Interviewer: The target is phenylacetic acid degradation b, a protein from Anaerolineae, or possibly one domain of it.

Its sequence: MAIQYDVFARKAHPEFLEQIGSVEVAEAADVRQAMLAAFGPEQAWLEMLAVPRQAVITVFSEQQEMAQ

The starting design, an 88-residue minibinder: SLEYKRVKVREVEIVPVNVGGKILPLYIPKEEGGEKEVALADVRATLEQGEELLAILEAAPNLSEEVKELIRLAREVAEEYREILRRQ

Backbone model:
């Protein structure tokens, strides 16, 4: 069973952290290696973080409302 | 210039939120976090991004109680960051 993580990163001060993609891993321990393999090298980024997809909180979407 | 200056801020953590299909980082105080030194330019950037997202959330109808609490926490960070910038 794969676990999805959304990856946020920025390259320099004072840039915003923005989602750059996602990775799938079998275990949380594999996230760092998967992230670097997909978006590396580590030196290309000032800051990079991964959050599990299940932690994303959906607040609203006008697209969801309009799709009715 | 001020962008090299480092300041102490309370540690924050990110809650990813989906607003209209876009996933954005909401900055809230980190549980059991202390303080850390950051560049003043990062304080400004984090505040700008946080206030942009707060404006989106504050305009939304029918917010859950969980989201309302997250908004309150994020405003706490924004107020602290604004005060730091004001003192400079």
């Amino acid at each position: 069973m794969a676990i999805q993580y959304d990856v946020f990163a920025r390259k320099a001060h004072p840039e915003f952290l923005e989602q750059i993609g996602s990775v799938e891993v079998a275990e949380a321990a594999d996230v760092r290696q998967a992230m670097l393999a997909a978006f590396g090298p580590e030196q290309a980024w000032l800051e990079m973080l991964a959050v599990p997809r299940q932690a994303v909180i959906t607040v609203f979407s006008e697209q969801q409302e309009m799709a009715q | 210039s001020l962008e090299y200056k480092r300041v102490k801020v309370r540690e924050v953590e990110i809650v990813p939120v989906n607003v209209g299909g876009k996933i954005l980082p909401l900055y809230i105080p980190k549980e059991e976090g202390g303080e850390k030194e950051v560049a003043l330019a990062d304080v400004r950037a984090t505040l700008e991004q946080g206030e942009e997202l707060l404006a989106i959330l504050e305009a939304a109808p029918n917010l859950s109680e969980e989201v309302k609490e997250l908004i309150r926490l994020a405003r706490e960070v924004a107020e602290e960051y604004r005060e730091i910038l004001r003192r400079q």

What is the site like?

Designer: It spans exposed strand residues, including the target's F8, R10 and V51, and two target loops, H13 to L17 and the largely hydrophobic V56 to S61. All structures here are generated by a model, and the effects on binding are computed from them, not measured. Each round mutates the best design so far, the incumbent, and is compared with it.

Interviewer: What does N62E do, in a binder loop?

Designer: Computed binding stays about level. Neither asparagine nor glutamate touches the target steadily, so the added charge has no evident partner. The starting design remains the incumbent.

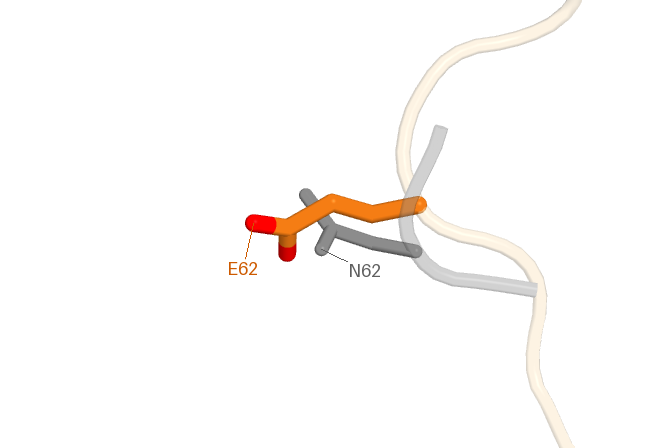
N62E, with no target residue near enough to draw; close-ups show the old side chain in gray, the new in orange and target residues in blue. In every panel, a dashed line is a polar contact in that particular model; the text goes by what most predictions agree on, which may be fewer bonds.

Interviewer: And D42Q, in the first helix?

Designer: It is a far poorer predicted binder. D42 forms a salt bridge with target R10 and both rests against and hydrogen-bonds to target H13. With glutamine, the binder cannot be placed reliably. Losing the negative charge is a likely cause, though the extra length may also matter. D42 stays.

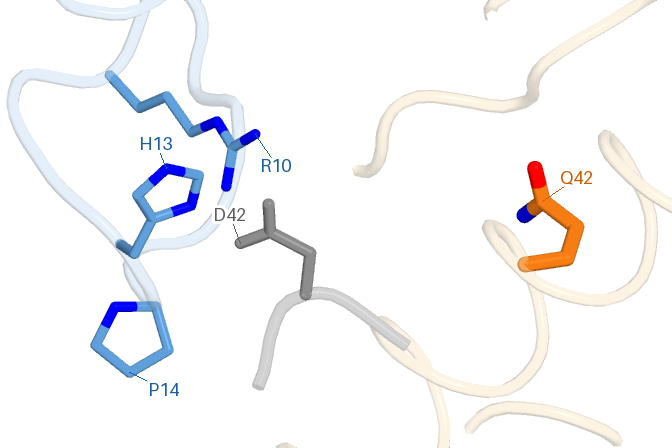
D42Q, overlaid on the earlier design's pose, with target R10, H13 and P14.

Interviewer: How about Q49S, further along that helix?

Designer: The calculation disfavors it. Q49 lies against target F16 and hydrogen-bonds to the backbone of target L17. Serine is probably too short to do either, and the variant's placement is uncertain, so Q49 is kept.

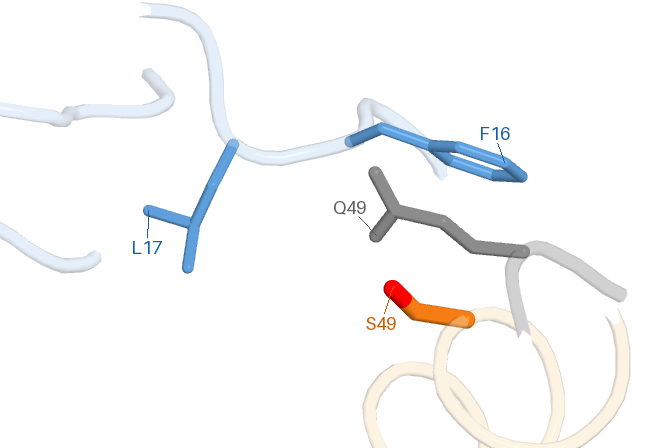
Q49S beside target F16 and L17.

Interviewer: What comes of I56V, in the same helix?

Designer: It is predicted to be harmless, without displacing the incumbent. Valine meets target F60 as isoleucine does, which suggests that this hydrophobic contact can spare one carbon.

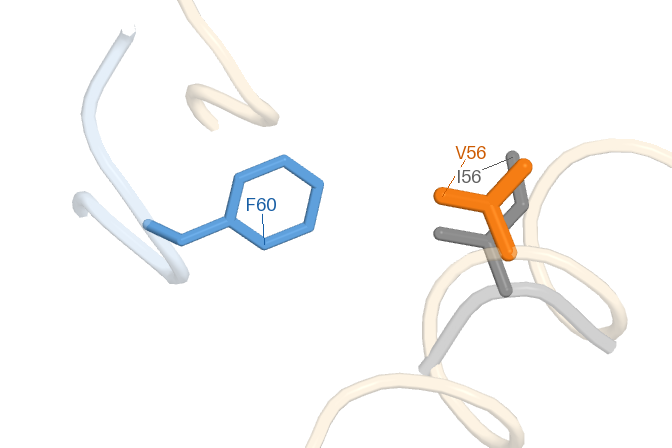
I56V with target F60.

Interviewer: And N18I, in the binder's second strand?

Designer: Computed binding goes down sharply, and the mutation is dropped. N18 makes backbone hydrogen bonds with target I57 and V59 and leans on target T58. The isoleucine variant has no dependable pose. Isoleucine has the same backbone groups, so its branched, nonpolar side chain may be what upsets the pairing.

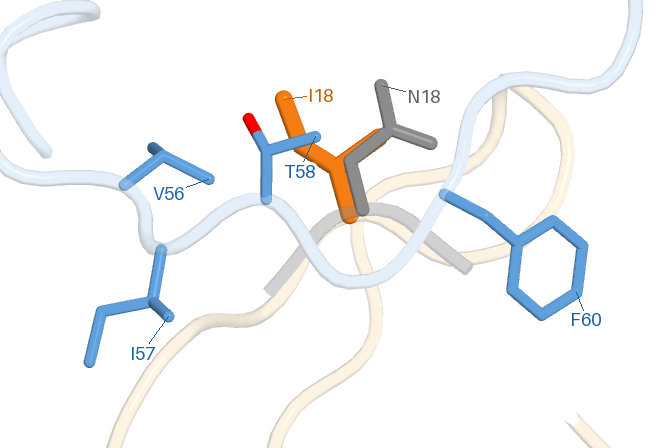
N18I alongside target V56, I57, T58 and F60.

Interviewer: Back at position 56, what does I56E do?

Designer: The modelled interface deteriorates, so isoleucine stays. Its contact with target F60 gives way to an uncertain binding arrangement. Since valine is tolerated, the trouble is plausibly a charged group, which prefers water, facing a nonpolar ring.

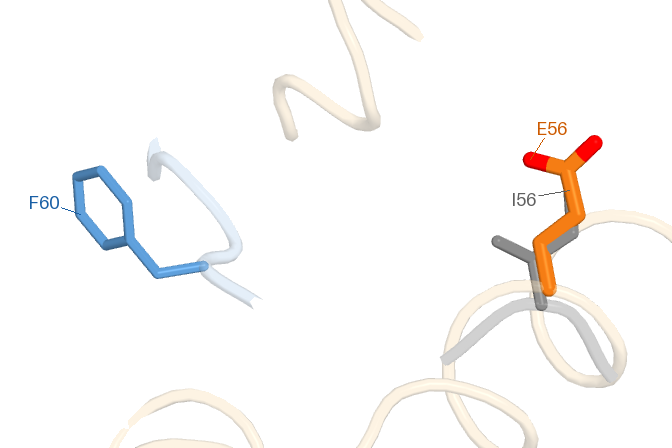
I56E next to target F60.

Interviewer: What about V67F, in the second helix?

Designer: That is strongly disfavored and is discarded. V67 nestles against target V59, whereas the phenylalanine variant finds no convincing fit. Both side chains are hydrophobic, so I suspect the ring is too large for the space.

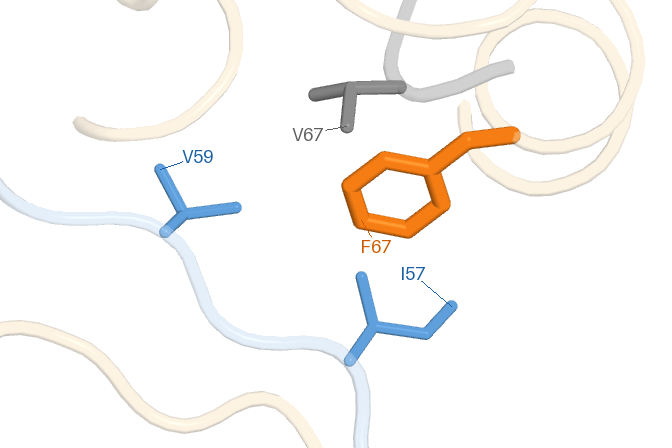
V67F near target I57 and V59.

Interviewer: How does V15A fare, on the second strand?

Designer: The calculation is roughly indifferent, and the incumbent stands. Valine touches target I57 and alanine has no lasting contact, so that bit of packing appears dispensable.

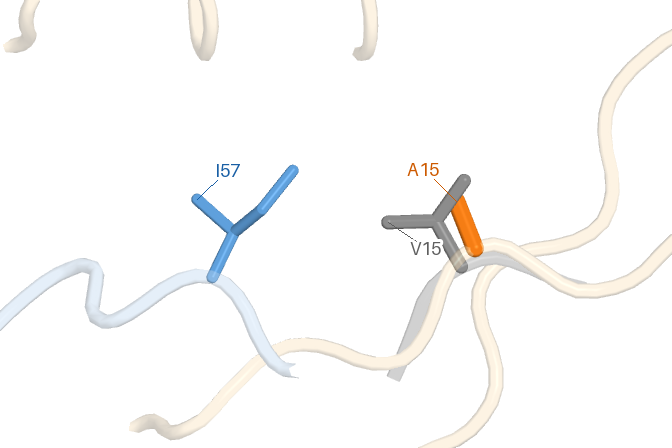
V15A with target I57.

Interviewer: And P25K, on the third strand?

Designer: It is predicted to be very harmful. Proline sits against target F8, and with lysine no trustworthy pose emerges. A compact nonpolar ring probably suits that aromatic surface better than a long, charged chain, and it may also hold the local backbone in shape. P25 remains.

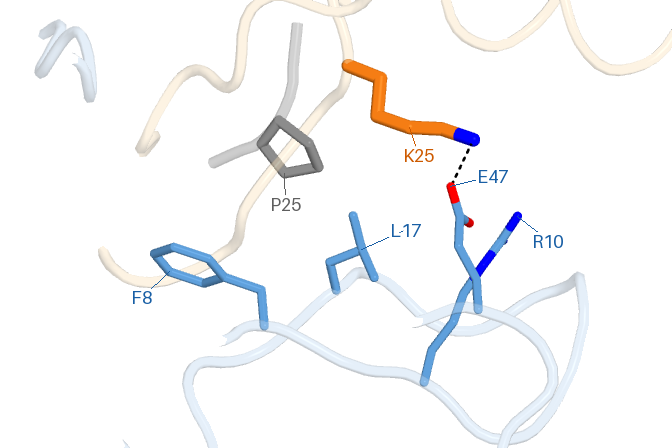
P25K among target F8, R10, L17 and E47.

Interviewer: What happens with P16F, on the second strand?

Designer: This is a better predicted binder, and it becomes the incumbent. Proline contacts target F8, V51 and V56. Phenylalanine gives up V56 but keeps the others, along with the backbone hydrogen bond to target I57. It gains no new partner, so its broader ring may simply cover the hydrophobic patch more fully.

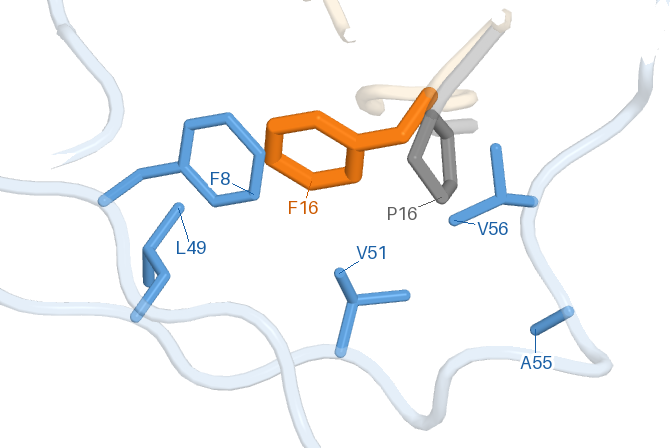
P16F amid target F8, L49, V51, A55 and V56.

Interviewer: On that background, what does A39H do in the fourth strand?

Designer: Computed binding goes up. Alanine has no stable contact, while histidine reaches target H13, lying against it and forming a hydrogen bond. That seems to outweigh the loss of the bond from binder Q49 to the backbone of target L17. The incumbent now carries P16F and A39H.

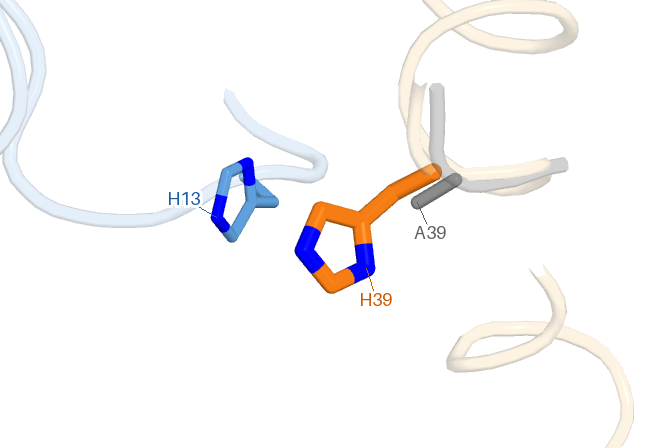
A39H beside target H13.

Interviewer: This round returns to position 18. How does N18D do?

Designer: It is about neutral in the calculation and is not adopted. Aspartate preserves the backbone bonds to target I57 and V59 and the contact with T58, while binder A41 picks up target P14. Aspartate is polar and shaped like asparagine, which may be why it is tolerated where isoleucine is not.

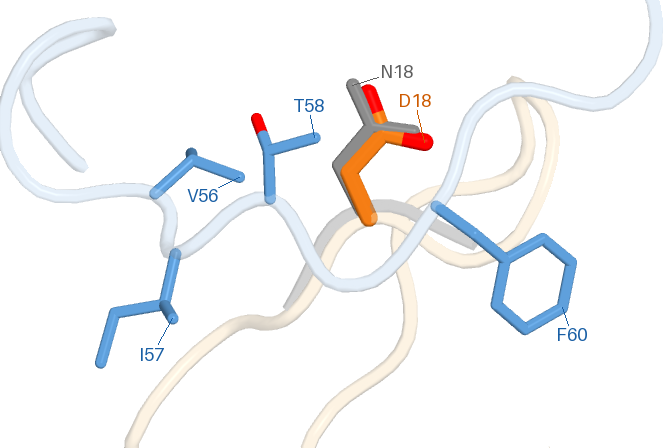
N18D alongside target V56, I57, T58 and F60.

Interviewer: And Y27W, on the third strand?

Designer: The modelled interface improves, and Y27W joins the incumbent. Direct contacts don't explain it: tyrosine only grazes target L17, and tryptophan has no persistent partner. Elsewhere, binder A41 gains target H13 and P14, and binder Q49 recovers its hydrogen bond to target L17, though binder A45 loses target F16. The larger ring may subtly shift how the binder sits.

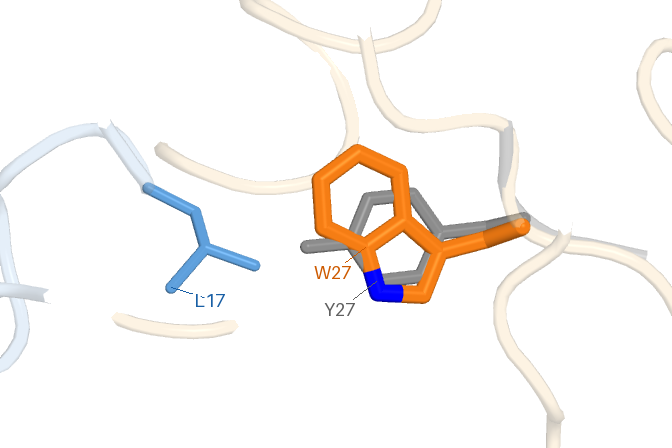
Y27W near target L17.

Interviewer: What does A45Y do, in the first helix?

Designer: It makes a much poorer predicted binder, so alanine stays. A45 tucks against target P14, while tyrosine meets target R10 and F16 instead. Meanwhile binder H39 loses its hydrogen bond to target H13, binder A41 loses target P14, and binder V19 loses target V59. The bulk probably pushes the surfaces out of alignment, costing more than the new contacts return.

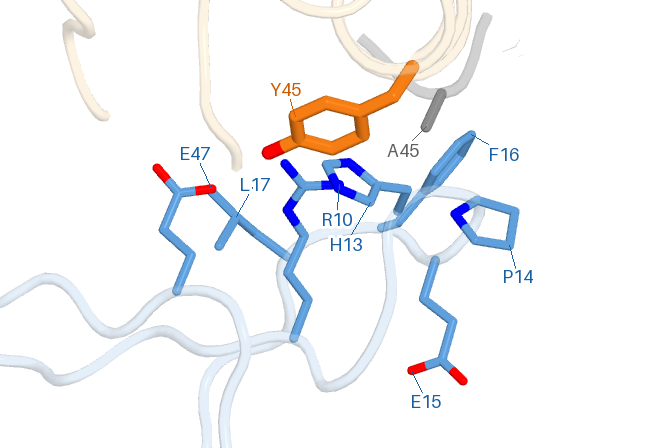
A45Y with target R10, E47 and the loop from H13 to L17.

Interviewer: And E48L, a helical turn along?

Designer: Computed binding hardly moves, leaving the incumbent in place. Leucine rests on target F16 as glutamate does, so that contact apparently needs no charge. Binder W27 gains contact with target L17, while binder V19 parts from target V59.

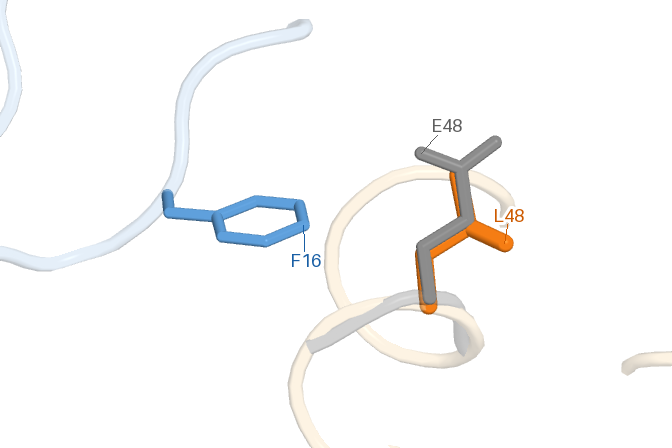
E48L beside target F16.

Interviewer: What about E52F, on the same helix?

Designer: It is neither favored nor disfavored, and is not carried forward. Glutamate just brushes target F16, phenylalanine settles on nothing, and binder I56 loses target F60. Placing one aromatic ring near another does not ensure that they meet.

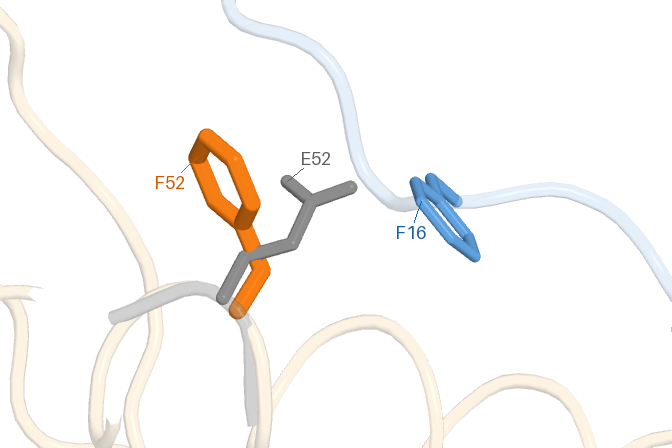
E52F with target F16.

Interviewer: And I23V, on the third strand?

Designer: The predicted effect is negligible, so I23 is retained. Both residues contact target F8 and V56, and the smaller branched side chain seems sufficient.

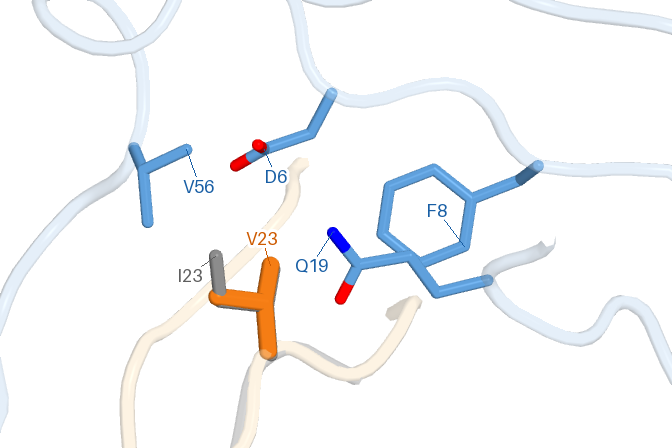
I23V among target D6, F8, Q19 and V56.

Interviewer: Which design comes out best overall?

Designer: The one carrying P16F, A39H and Y27W. It is a far better predicted binder than the start, and its interface is modelled with confidence.

Its sequence: SLEYKRVKVREVEIVFVNVGGKILPLWIPKEEGGEKEVHLADVRATLEQGEELLAILEAAPNLSEEVKELIRLAREVAEEYREILRRQ

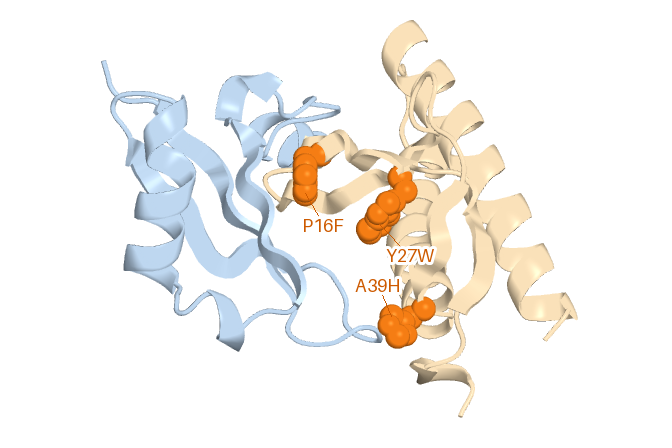
The final complex, with the target in pale blue, the binder in pale orange and side chains that differ from the start as orange spheres.

Interviewer: So what does this target want from a binder?

Designer: The predictions favor a strand and adjoining loop whose backbone, at binder positions 16, 18 and 20, pairs with target I57, V59 and F60, with a small polar side chain at 18. Around that they favor hydrophobic cover: phenylalanine at binder 16 over target F8 and V51, isoleucine or valine at binder 23 and 56, and valine at binder 67.

At the other loop they favor specific polar partners: binder D42 for target R10 and H13, binder H39 for target H13, and binder Q49 for the backbone of target L17. Tryptophan at binder 27 is predicted to help, perhaps indirectly.

In the binder, the calculations argue against large rings at 45 and 67, glutamate at 56, lysine in place of P25, isoleucine at 18, neutralizing D42 with glutamine and shortening Q49 to serine. They are largely indifferent to the mutations tried at 15, 48, 52 and 62.